# Nanobody substitutions against a prevent-host-death family protein

The target is a prevent-host-death family protein from Actinomycetes.

Target sequence: MITEEHVRDLLRPRDDEPVLVVVSGRARVIPASDLDTGDFRGALEVASAKDLERRIGTGSPSDQDITTLAGVLNTTVAELGA

Starting nanobody, numbered sequentially along the chain: EVQLVESGGGLVQPGGSLRLSCAASGFSLGFDDMIHWVRRAPGKGEELVARILLLNERTYYADSVKGRFTISADISKNTAYLQMNSLRVEDTAVYYCARSSAASGSSDPHPDDTHWGQGTLVTVSS

The predicted pose of the binder on its target:
């Protein structure tokens, strides 16, 4: 479901405050402003870049950190019932 | 030595409250950890009571305890907790704390990655 590419996209420097969501059974990284709009109404929010960086720190994550985060975020999806 | 040590069990009357602690020793709790409280009552099998994912503090509760029990963790104290309110006689059990990796992509603990404490007895009786 959630890949390392999704995590890298979520955590790369950007100014649109991205969030990771699941919609129609697919994970997507979208700007926060798109949440609850159009095709993303009812999307399940899994993580925001802001909250994630606050919890794990804002330094450059290693490749292993990215792999670990993808695993933990997939566990989060399982707990959300998606 | 890697250990989880439960404490806070005891005898309490129905309607009472207890707070269980699960202290990690020999390792540090991290964002990729999942902490479980599991109970075993006499004549019954194991019941997963509550679970918390440390990255985002998302929780699961068994229907039998939902609204009465609260799981939490304090990484700075290397400890997880189970607050048990409105206790009932059927909550009588040995409560075990367990730690597993959340990085597997599943909320079910992998047997080889799970550490268990020794348990703390909770008795709810008049």
């Amino acid at each position: 479901m959630i890949t390392e590419e999704h995590v890298r996209d979520l955590l790369r420097p950007r100014d649109d405050e991205p969030v990771l969501v699941v919609v129609s059974g697919r994970a997507r990284v979208i700007p926060a402003s798109d949440l609850d709009t159009g095709d993303f109404r009812g999307a399940l929010e899994v993580a925001s870049a802001k909250d994630l960086e606050r919890r794990i720190g804002t330094g450059s994550p290693s490749d292993q950190d990215i792999t670990t985060l993808a695993g933990v975020l997939n566990t989060t999806v399982a707990e959300l019932g998606a | 030595e890697v250990q989880l040590v439960e404490s806070g069990g005891g005898l309490v009357q129905p309607g009472g409250s207890l707070r269980l602690s699960c202290a990690a020793s020999g390792f540090s709790l991290g964002f990729d950890d999942m902490i479980h409280w599991v109970r075993r009552a006499p004549g019954k099998g194991e019941e997963l009571v509550a679970r918390i994912l440390l990255l985002n503090e998302r929780t699961y509760y068994a229907d039998s305890v939902k609204g009465r029990f609260t799981i939490s963790a304090d990484i700075s104290k290397n400890t997880a907790y189970l607050q048990m309110n409105s206790l009932r006689v059927e909550d009588t059990a040995v409560y075990y704390c367990a730690r597993s990796s959340a990085a597997s992509g599943s909320s079910d603990p992998h047997p080889d990655d799970t550490h268990w404490g020794q348990g703390t007895l909770v008795t709810v009786s008049s």

All structures and binding outcomes here are computational estimates, and none has been measured.

1. Does F31P/M34G hold onto the target as well as the starting nanobody? No, it is predicted to hold on far less well. In the binder's CDR1 loop, Phe31 rests against target Ile56, Thr68 and Leu69, while Met34 touches target Thr75. The candidate has no reliable pose. Both substitutions remove nonpolar surface and could change the loop's shape, but their effects cannot be separated. The starting design remains the parent, the best design so far and the base for the next candidate.

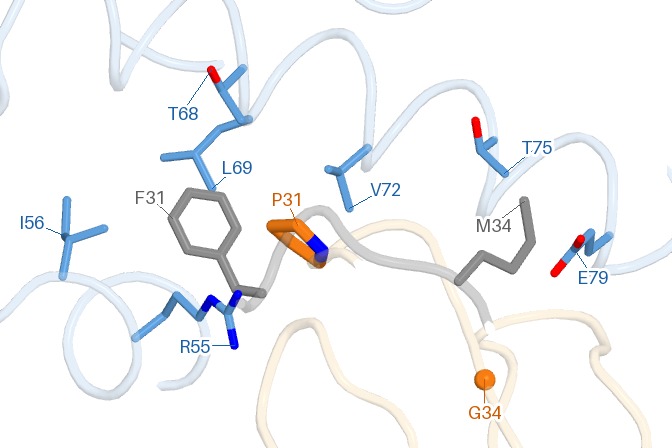
F31P/M34G near target Ile56, Thr68, Leu69 and Thr75, with old side chains in gray, new ones in orange and target residues in blue. Throughout, dashed lines are the polar contacts of just the one model drawn; the text counts only contacts that most of the models share.

2. Where does L53N stand relative to the parent? Behind it in predicted binding, so it is set aside. The binder's Leu53, in CDR2, lies against target Val72 and Thr76. Asparagine is similar in size but polar, and probably a poor partner for the methyl groups of those residues. That is an inference from the parent, since the candidate cannot be placed with confidence.

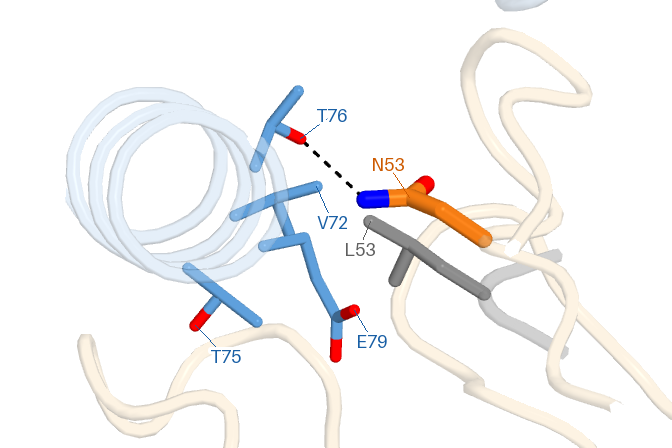
L53N beside target Val72, Thr75, Thr76 and Glu79.

3. Is A102S expected to keep, gain or lose binding? It is likely to lose binding. In CDR3, the binder's Ala102 sits against target Val72 and makes a backbone hydrogen bond to target Thr75. Serine adds a hydroxyl that may be costly to bury beside a valine, although the modelled complex is too uncertain to confirm this. Alanine stays.

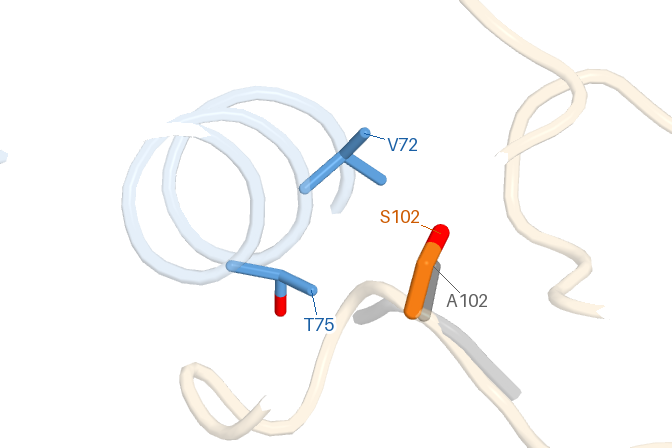
A102S with target Val72 and Thr75.

4. Does A103F help or harm binding? It harms predicted binding badly and is dropped. The parent's Ala103, also in CDR3, touches target Thr68. A rigid aromatic ring may be hard to accommodate where a methyl group sat, but there is no dependable pose to show what it does.

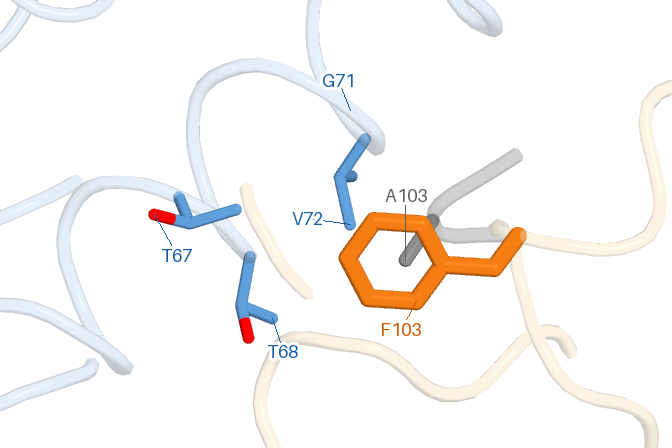
A103F near target Thr67, Thr68, Gly71 and Val72.

5. Does F31W make the binder less sticky toward the target? No, it is predicted to become much stickier. The binder's Trp31 keeps phenylalanine's contacts with target Ile56, Thr68 and Leu69 and also reaches Val72. The larger double ring probably covers this mostly nonpolar helical surface more completely. F31W is carried forward as the new parent.

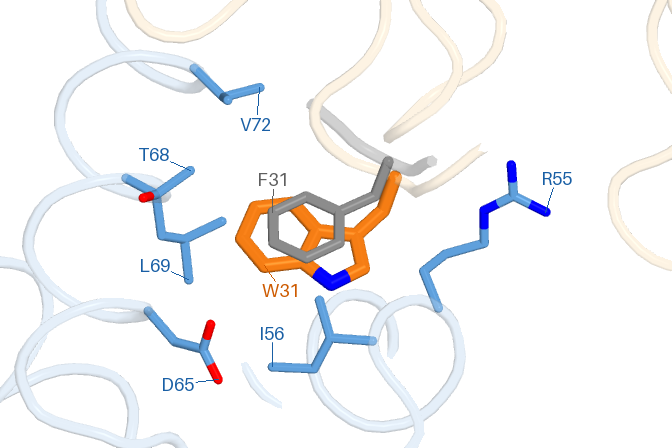
F31W among target Ile56, Thr68, Leu69 and Val72.

6. Does D32Y/G105Q grip the target as well as this parent? No, its computed grip is far weaker, and the pair is discarded. In the parent, CDR1's Asp32 touches target Thr68, and the backbone of CDR3's Gly105 hydrogen-bonds to target Thr75 and the backbone of Gly71. Larger side chains could crowd either close approach. With both changed and no trustworthy pose, neither can be singled out.

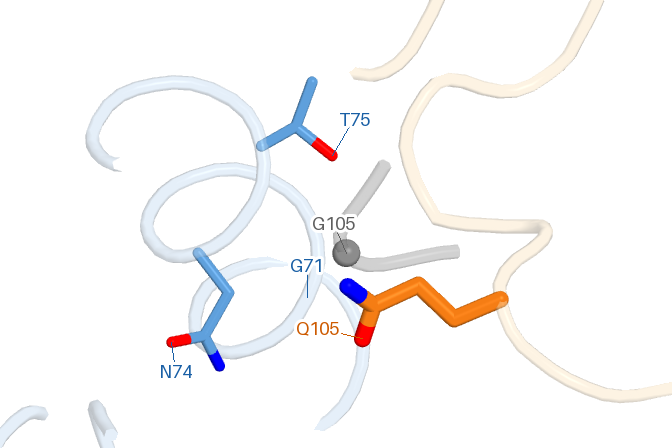
G105Q, with the candidate laid onto the parent's pose, near target Gly71, Asn74 and Thr75.

7. How does N56Y/G105H compare with the parent? It falls behind in predicted binding and is not kept. In CDR2, the binder's Asn56 hydrogen-bonds to target Thr76, whereas Tyr56 lies against target Ala47 and Arg55. Binder His105 hydrogen-bonds to the backbone of target Gly71 and touches Asn74 and Thr75, and binder Ala103 also meets Gly71. Further along CDR3, however, Ser106 loses its backbone hydrogen bond to target Thr75 and Ser107 leaves target Glu79. The new contacts apparently do not repay those they displace, though either substitution could be responsible.

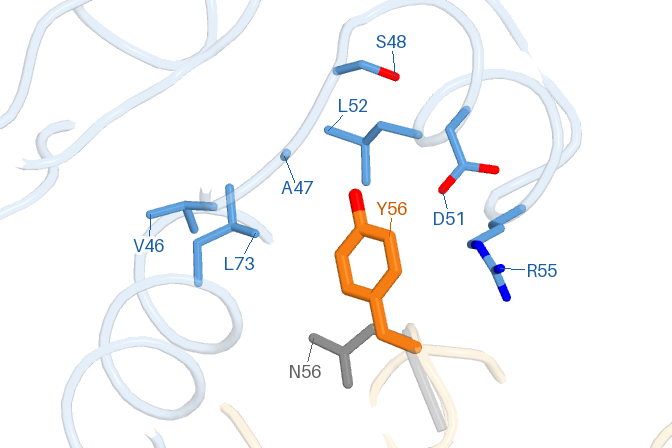
N56Y with target residues including Ala47, Leu52, Arg55 and Leu73.

8. Should we expect L55W to keep, gain or lose binding? It is likely to lose binding, so leucine stays. The binder's Leu55, in CDR2, nestles among target Leu52, Leu69 and Val72, with a backbone hydrogen bond to target Arg55. Tryptophan keeps all of this and adds packing against target Asp51, Arg55 and Leu73, while binder Trp31 also reaches Arg55. But the binder's Leu53 and Ala102 both lose target Val72, and its Asn56 loses the hydrogen bond to Thr76. The big ring seems to gain its contacts at its neighbors' expense.

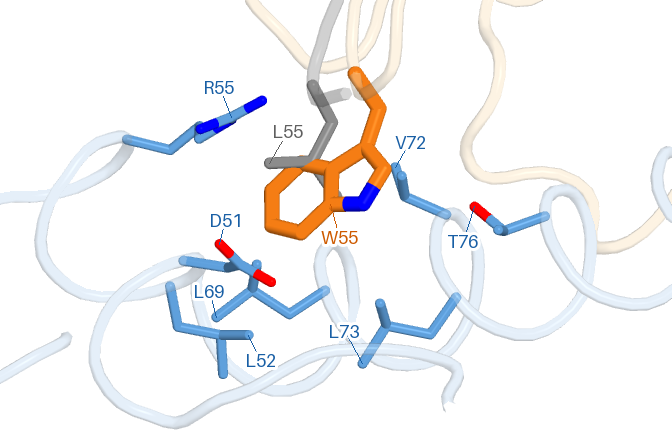
L55W among target Asp51, Leu52, Arg55, Leu69, Val72 and Leu73.

9. Is R51M/L55Y a help or a harm? A large harm, by prediction, and the parent is unchanged. The binder's Arg51, in CDR2, forms a salt bridge with target Glu79 that uncharged methionine cannot make. Tyrosine at binder position 55 meanwhile brings a bulky ring and a hydroxyl to leucine's nonpolar site. Either could hurt, and the candidate yields no convincing complex to help decide.

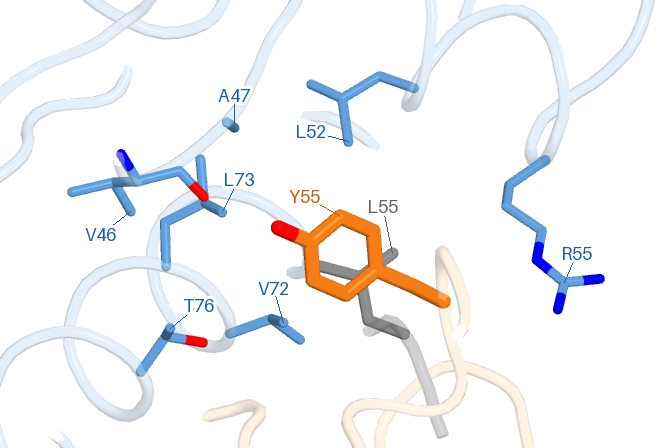
L55Y near target Leu52, Arg55, Val72 and Leu73.

10. With S104N, does the binder become less sticky? No, it is predicted to be about equally sticky. Ser104 in the binder's CDR3 only grazes target Thr75, and asparagine does the same. A position so lightly involved probably has little reason to prefer one small polar side chain to another. The parent keeps its serine.

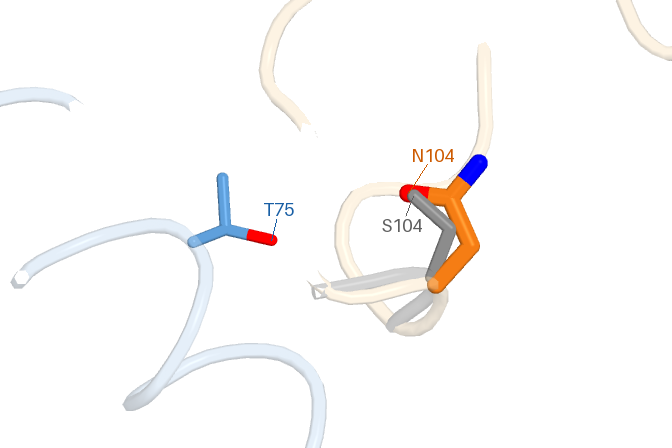
S104N beside target Thr75.

11. Does L55D still hold the target as well as before? No, it is predicted to hold far less well and is left behind. Its pose is unresolved, but the parent suggests a reason. Aspartate would put a charge among target Leu52, Leu69 and Val72, where shedding water is expensive, and would give up leucine's packing. The nearby positive charge of target Arg55 apparently does not compensate.

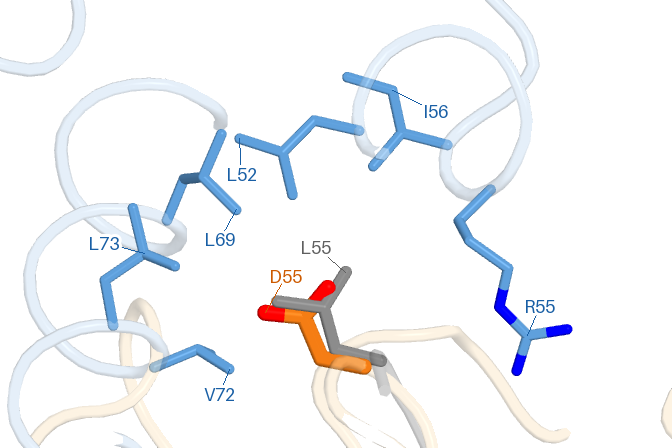
L55D, laid onto the parent's pose, among target Leu52, Arg55, Leu69 and Val72.

12. Where does W31Y land relative to the parent? Behind it in modelled binding. The binder's Tyr31 still touches target Ile56, Thr68 and Leu69 but misses Val72, just as phenylalanine does. Both single-ring residues trail tryptophan, which suggests that the breadth of the ring matters as well as its aromatic character. Trp31 is retained.

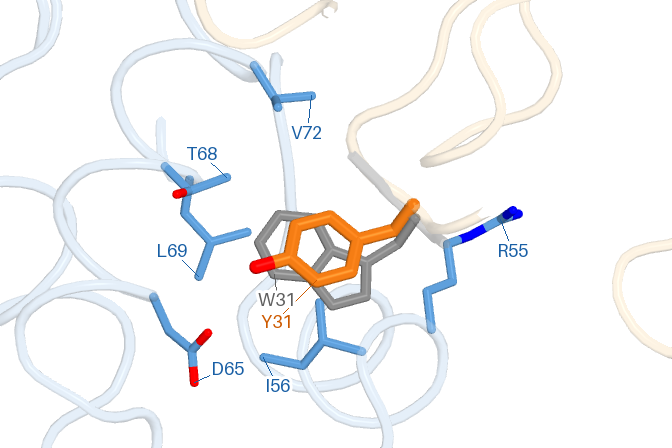
W31Y with target Ile56, Thr68, Leu69 and Val72.

13. Is L53I/S107T likely to keep, gain or lose binding? It is expected to gain binding. At binder position 53, isoleucine gives up target Val72, keeps Thr76 and picks up Thr75 and Glu79. In CDR3, Thr107 keeps serine's contact with target Glu79 and adds Ala78, while binder Glu57 comes to rest against target Arg55. Both new side chains branch close to the backbone and may fit the target helix more snugly, but the credit belongs to the pair. This candidate becomes the parent.

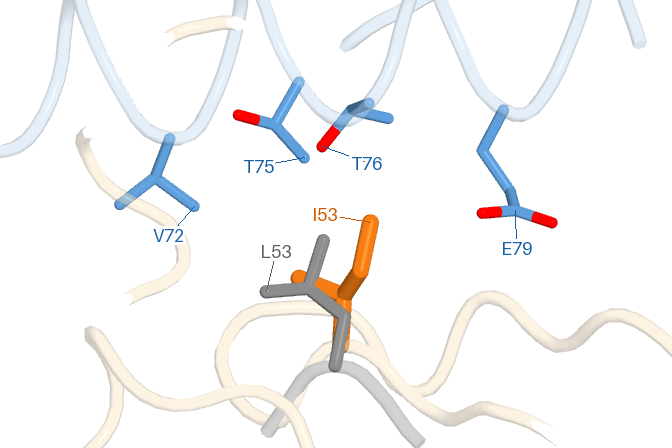
L53I beside target Val72, Thr75, Thr76 and Glu79.

14. Does I53Q help or harm? It does great harm to predicted binding, so isoleucine stays. The binder's Gln53 trades packing against target Thr75, Thr76 and Glu79 for a hydrogen bond to Thr76. Binder Thr107 also loses target Ala78, although Ala103 gains target Gly71. Together with L53N, this suggests that position 53 needs nonpolar bulk more than a polar partner.

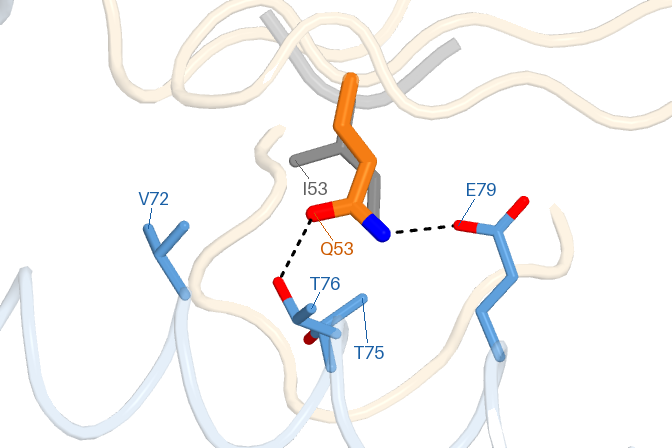
I53Q near target Val72, Thr75, Thr76 and Glu79.

15. Does R58V leave the binder less sticky? No, it is computed to be stickier. In CDR2, Arg58 touches target Leu80, whereas Val58 sits against Thr76, Glu79 and Leu80. Binder Tyr60 now meets target Glu79 as Ile53 lets go of it. Arginine might look the natural choice near a glutamate, but it makes no salt bridge here, and compact valine probably fits this surface better. R58V joins the parent.

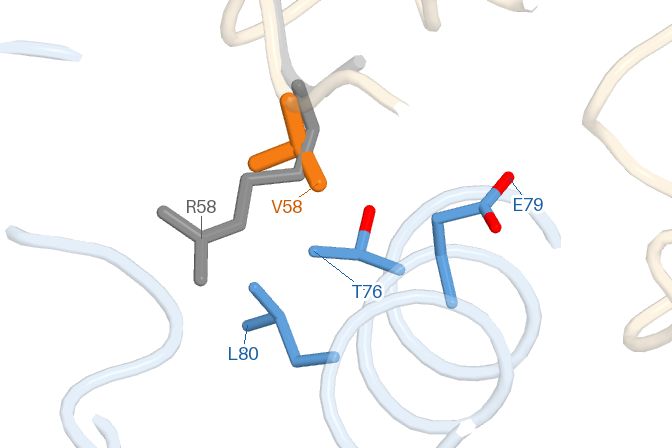
R58V with target Thr76, Glu79 and Leu80.

16. Does A103Q hold on as well as the parent? Yes, about as well, according to the prediction. The binder's Gln103 keeps alanine's contact with target Thr68. Elsewhere, binder Leu55 gains target Leu73, Met34 loses target Thr75, and Gly105 loses its backbone hydrogen bond with target Gly71. Flexible, polar glutamine may find room that the rigid ring of A103F cannot. With no clear gain, it is not adopted.

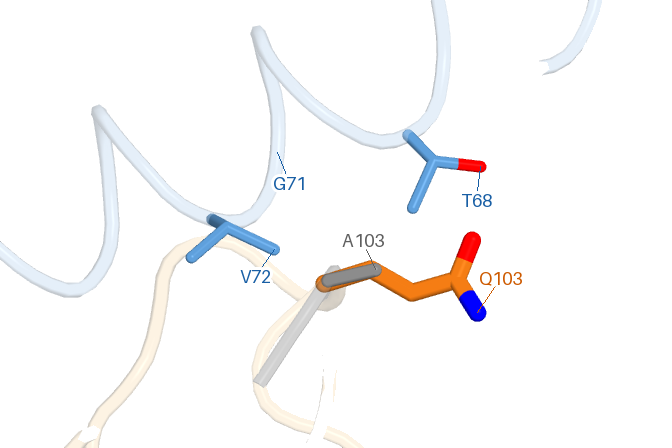
A103Q near target Thr68, Gly71 and Val72.

17. Where does E57R stand against the parent? Roughly level in predicted binding. The binder's Glu57, in CDR2, lies against target Arg55 and forms a salt bridge with it, while arginine instead brings like charges close together. The contacts do not explain why this costs so little, though water may screen the charges. The parent keeps Glu57.

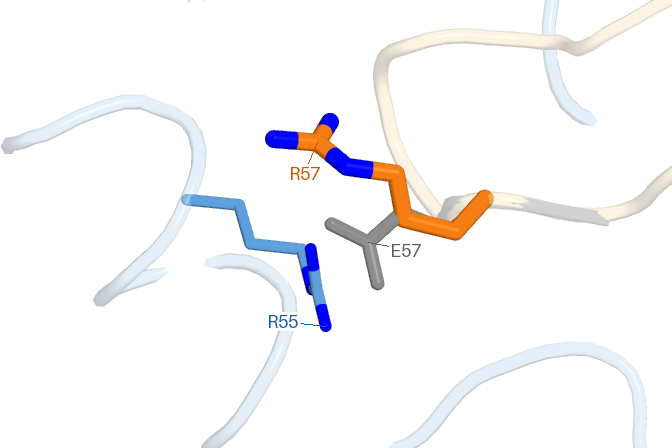
E57R beside target Arg55.

18. Is S106T expected to keep, gain or lose binding? It is likely to keep it. The binder's Ser106 hydrogen-bonds to target Thr75 through its backbone, which threonine does too. Neighboring Gly105 loses its backbone bond with target Gly71, as it does with A103Q, again at no evident cost. Serine stays, since threonine offers no advantage.

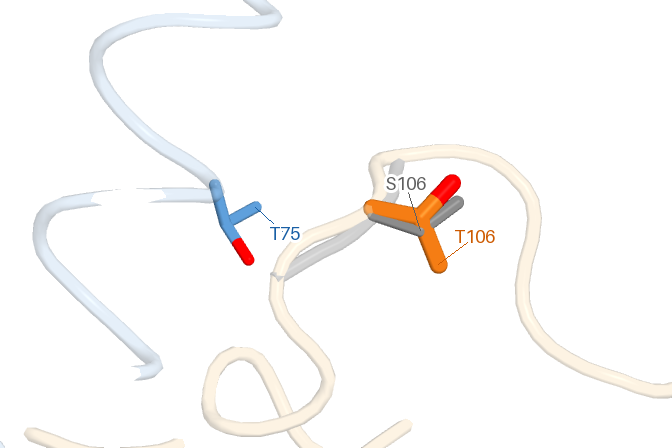
S106T with target Thr75.

19. Does A103L/T107Y help or harm binding? It severely harms predicted binding and is not carried forward. The binder's Leu103 extends from target Thr68 to Gly71 and Val72, and its Leu55 gains target Leu73. Binder Tyr107, however, finds no stable contact where threonine touched target Ala78 and Glu79. The binder also loses Met34's contact with Thr75, Tyr60's with Glu79 and Gly105's backbone bond with Gly71. The added bulk may unseat CDR3, though neither substitution is tested alone.

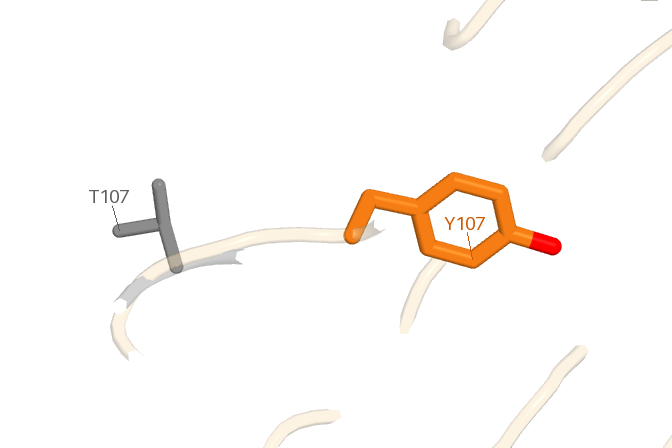
T107Y, with the parent laid onto the candidate's pose and no target residue close enough to draw.

The best design overall is F31W/L53I/R58V/S107T, from candidate 15. It is predicted to bind far better than the starting nanobody, and its interface is modelled with confidence.

Final sequence: EVQLVESGGGLVQPGGSLRLSCAASGFSLGWDDMIHWVRRAPGKGEELVARIILLNEVTYYADSVKGRFTISADISKNTAYLQMNSLRVEDTAVYYCARSSAASGSTDPHPDDTHWGQGTLVTVSS

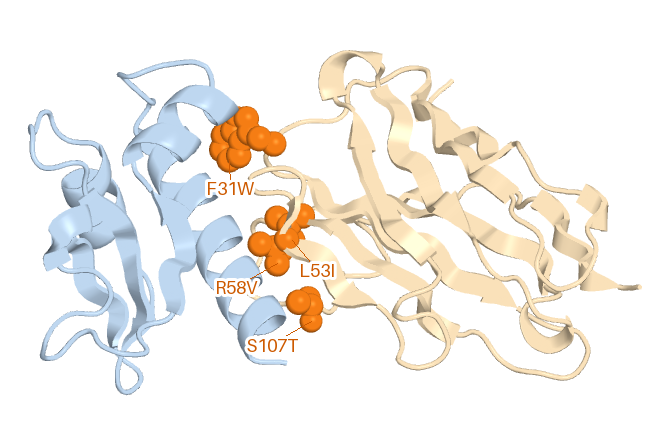
The whole final complex, with the target in pale blue, the binder in pale orange and the side chains that differ from the start as orange spheres.

The predictions favor a binder that covers this target's helices with nonpolar side chains of well-matched size. At binder position 31 they prefer tryptophan, against target Ile56, Thr68 and Leu69. Its contact with Val72 is absent from the final model, so that contact may not be the whole reason. At position 55 they prefer leucine, among target Leu52, Leu69 and Val72. Along the target's stretch from Thr75 to Leu80, they favor compact, branched binder residues: Val58, and Ile53 together with Thr107.

Around that packing, the favored design keeps a salt bridge from its Arg51 to target Glu79, a hydrogen bond from its Asn56 to target Thr76, and backbone hydrogen bonds from its Ala102, Gly105 and Ser106 to target Thr75. No candidate isolates the worth of each bond. Binder positions 57, 104 and 106 tolerate the substitutions tried, and position 103 accepts glutamine.

The predictions argue against polar amides at binder position 53, aspartate or tryptophan at 55, serine at 102 and phenylalanine at 103. Bulky residues at 105 and 107 also deserve caution, although they appear only in paired substitutions. Above all, the predictions favor side chains that fill their own site while leaving the rest of the interface well seated.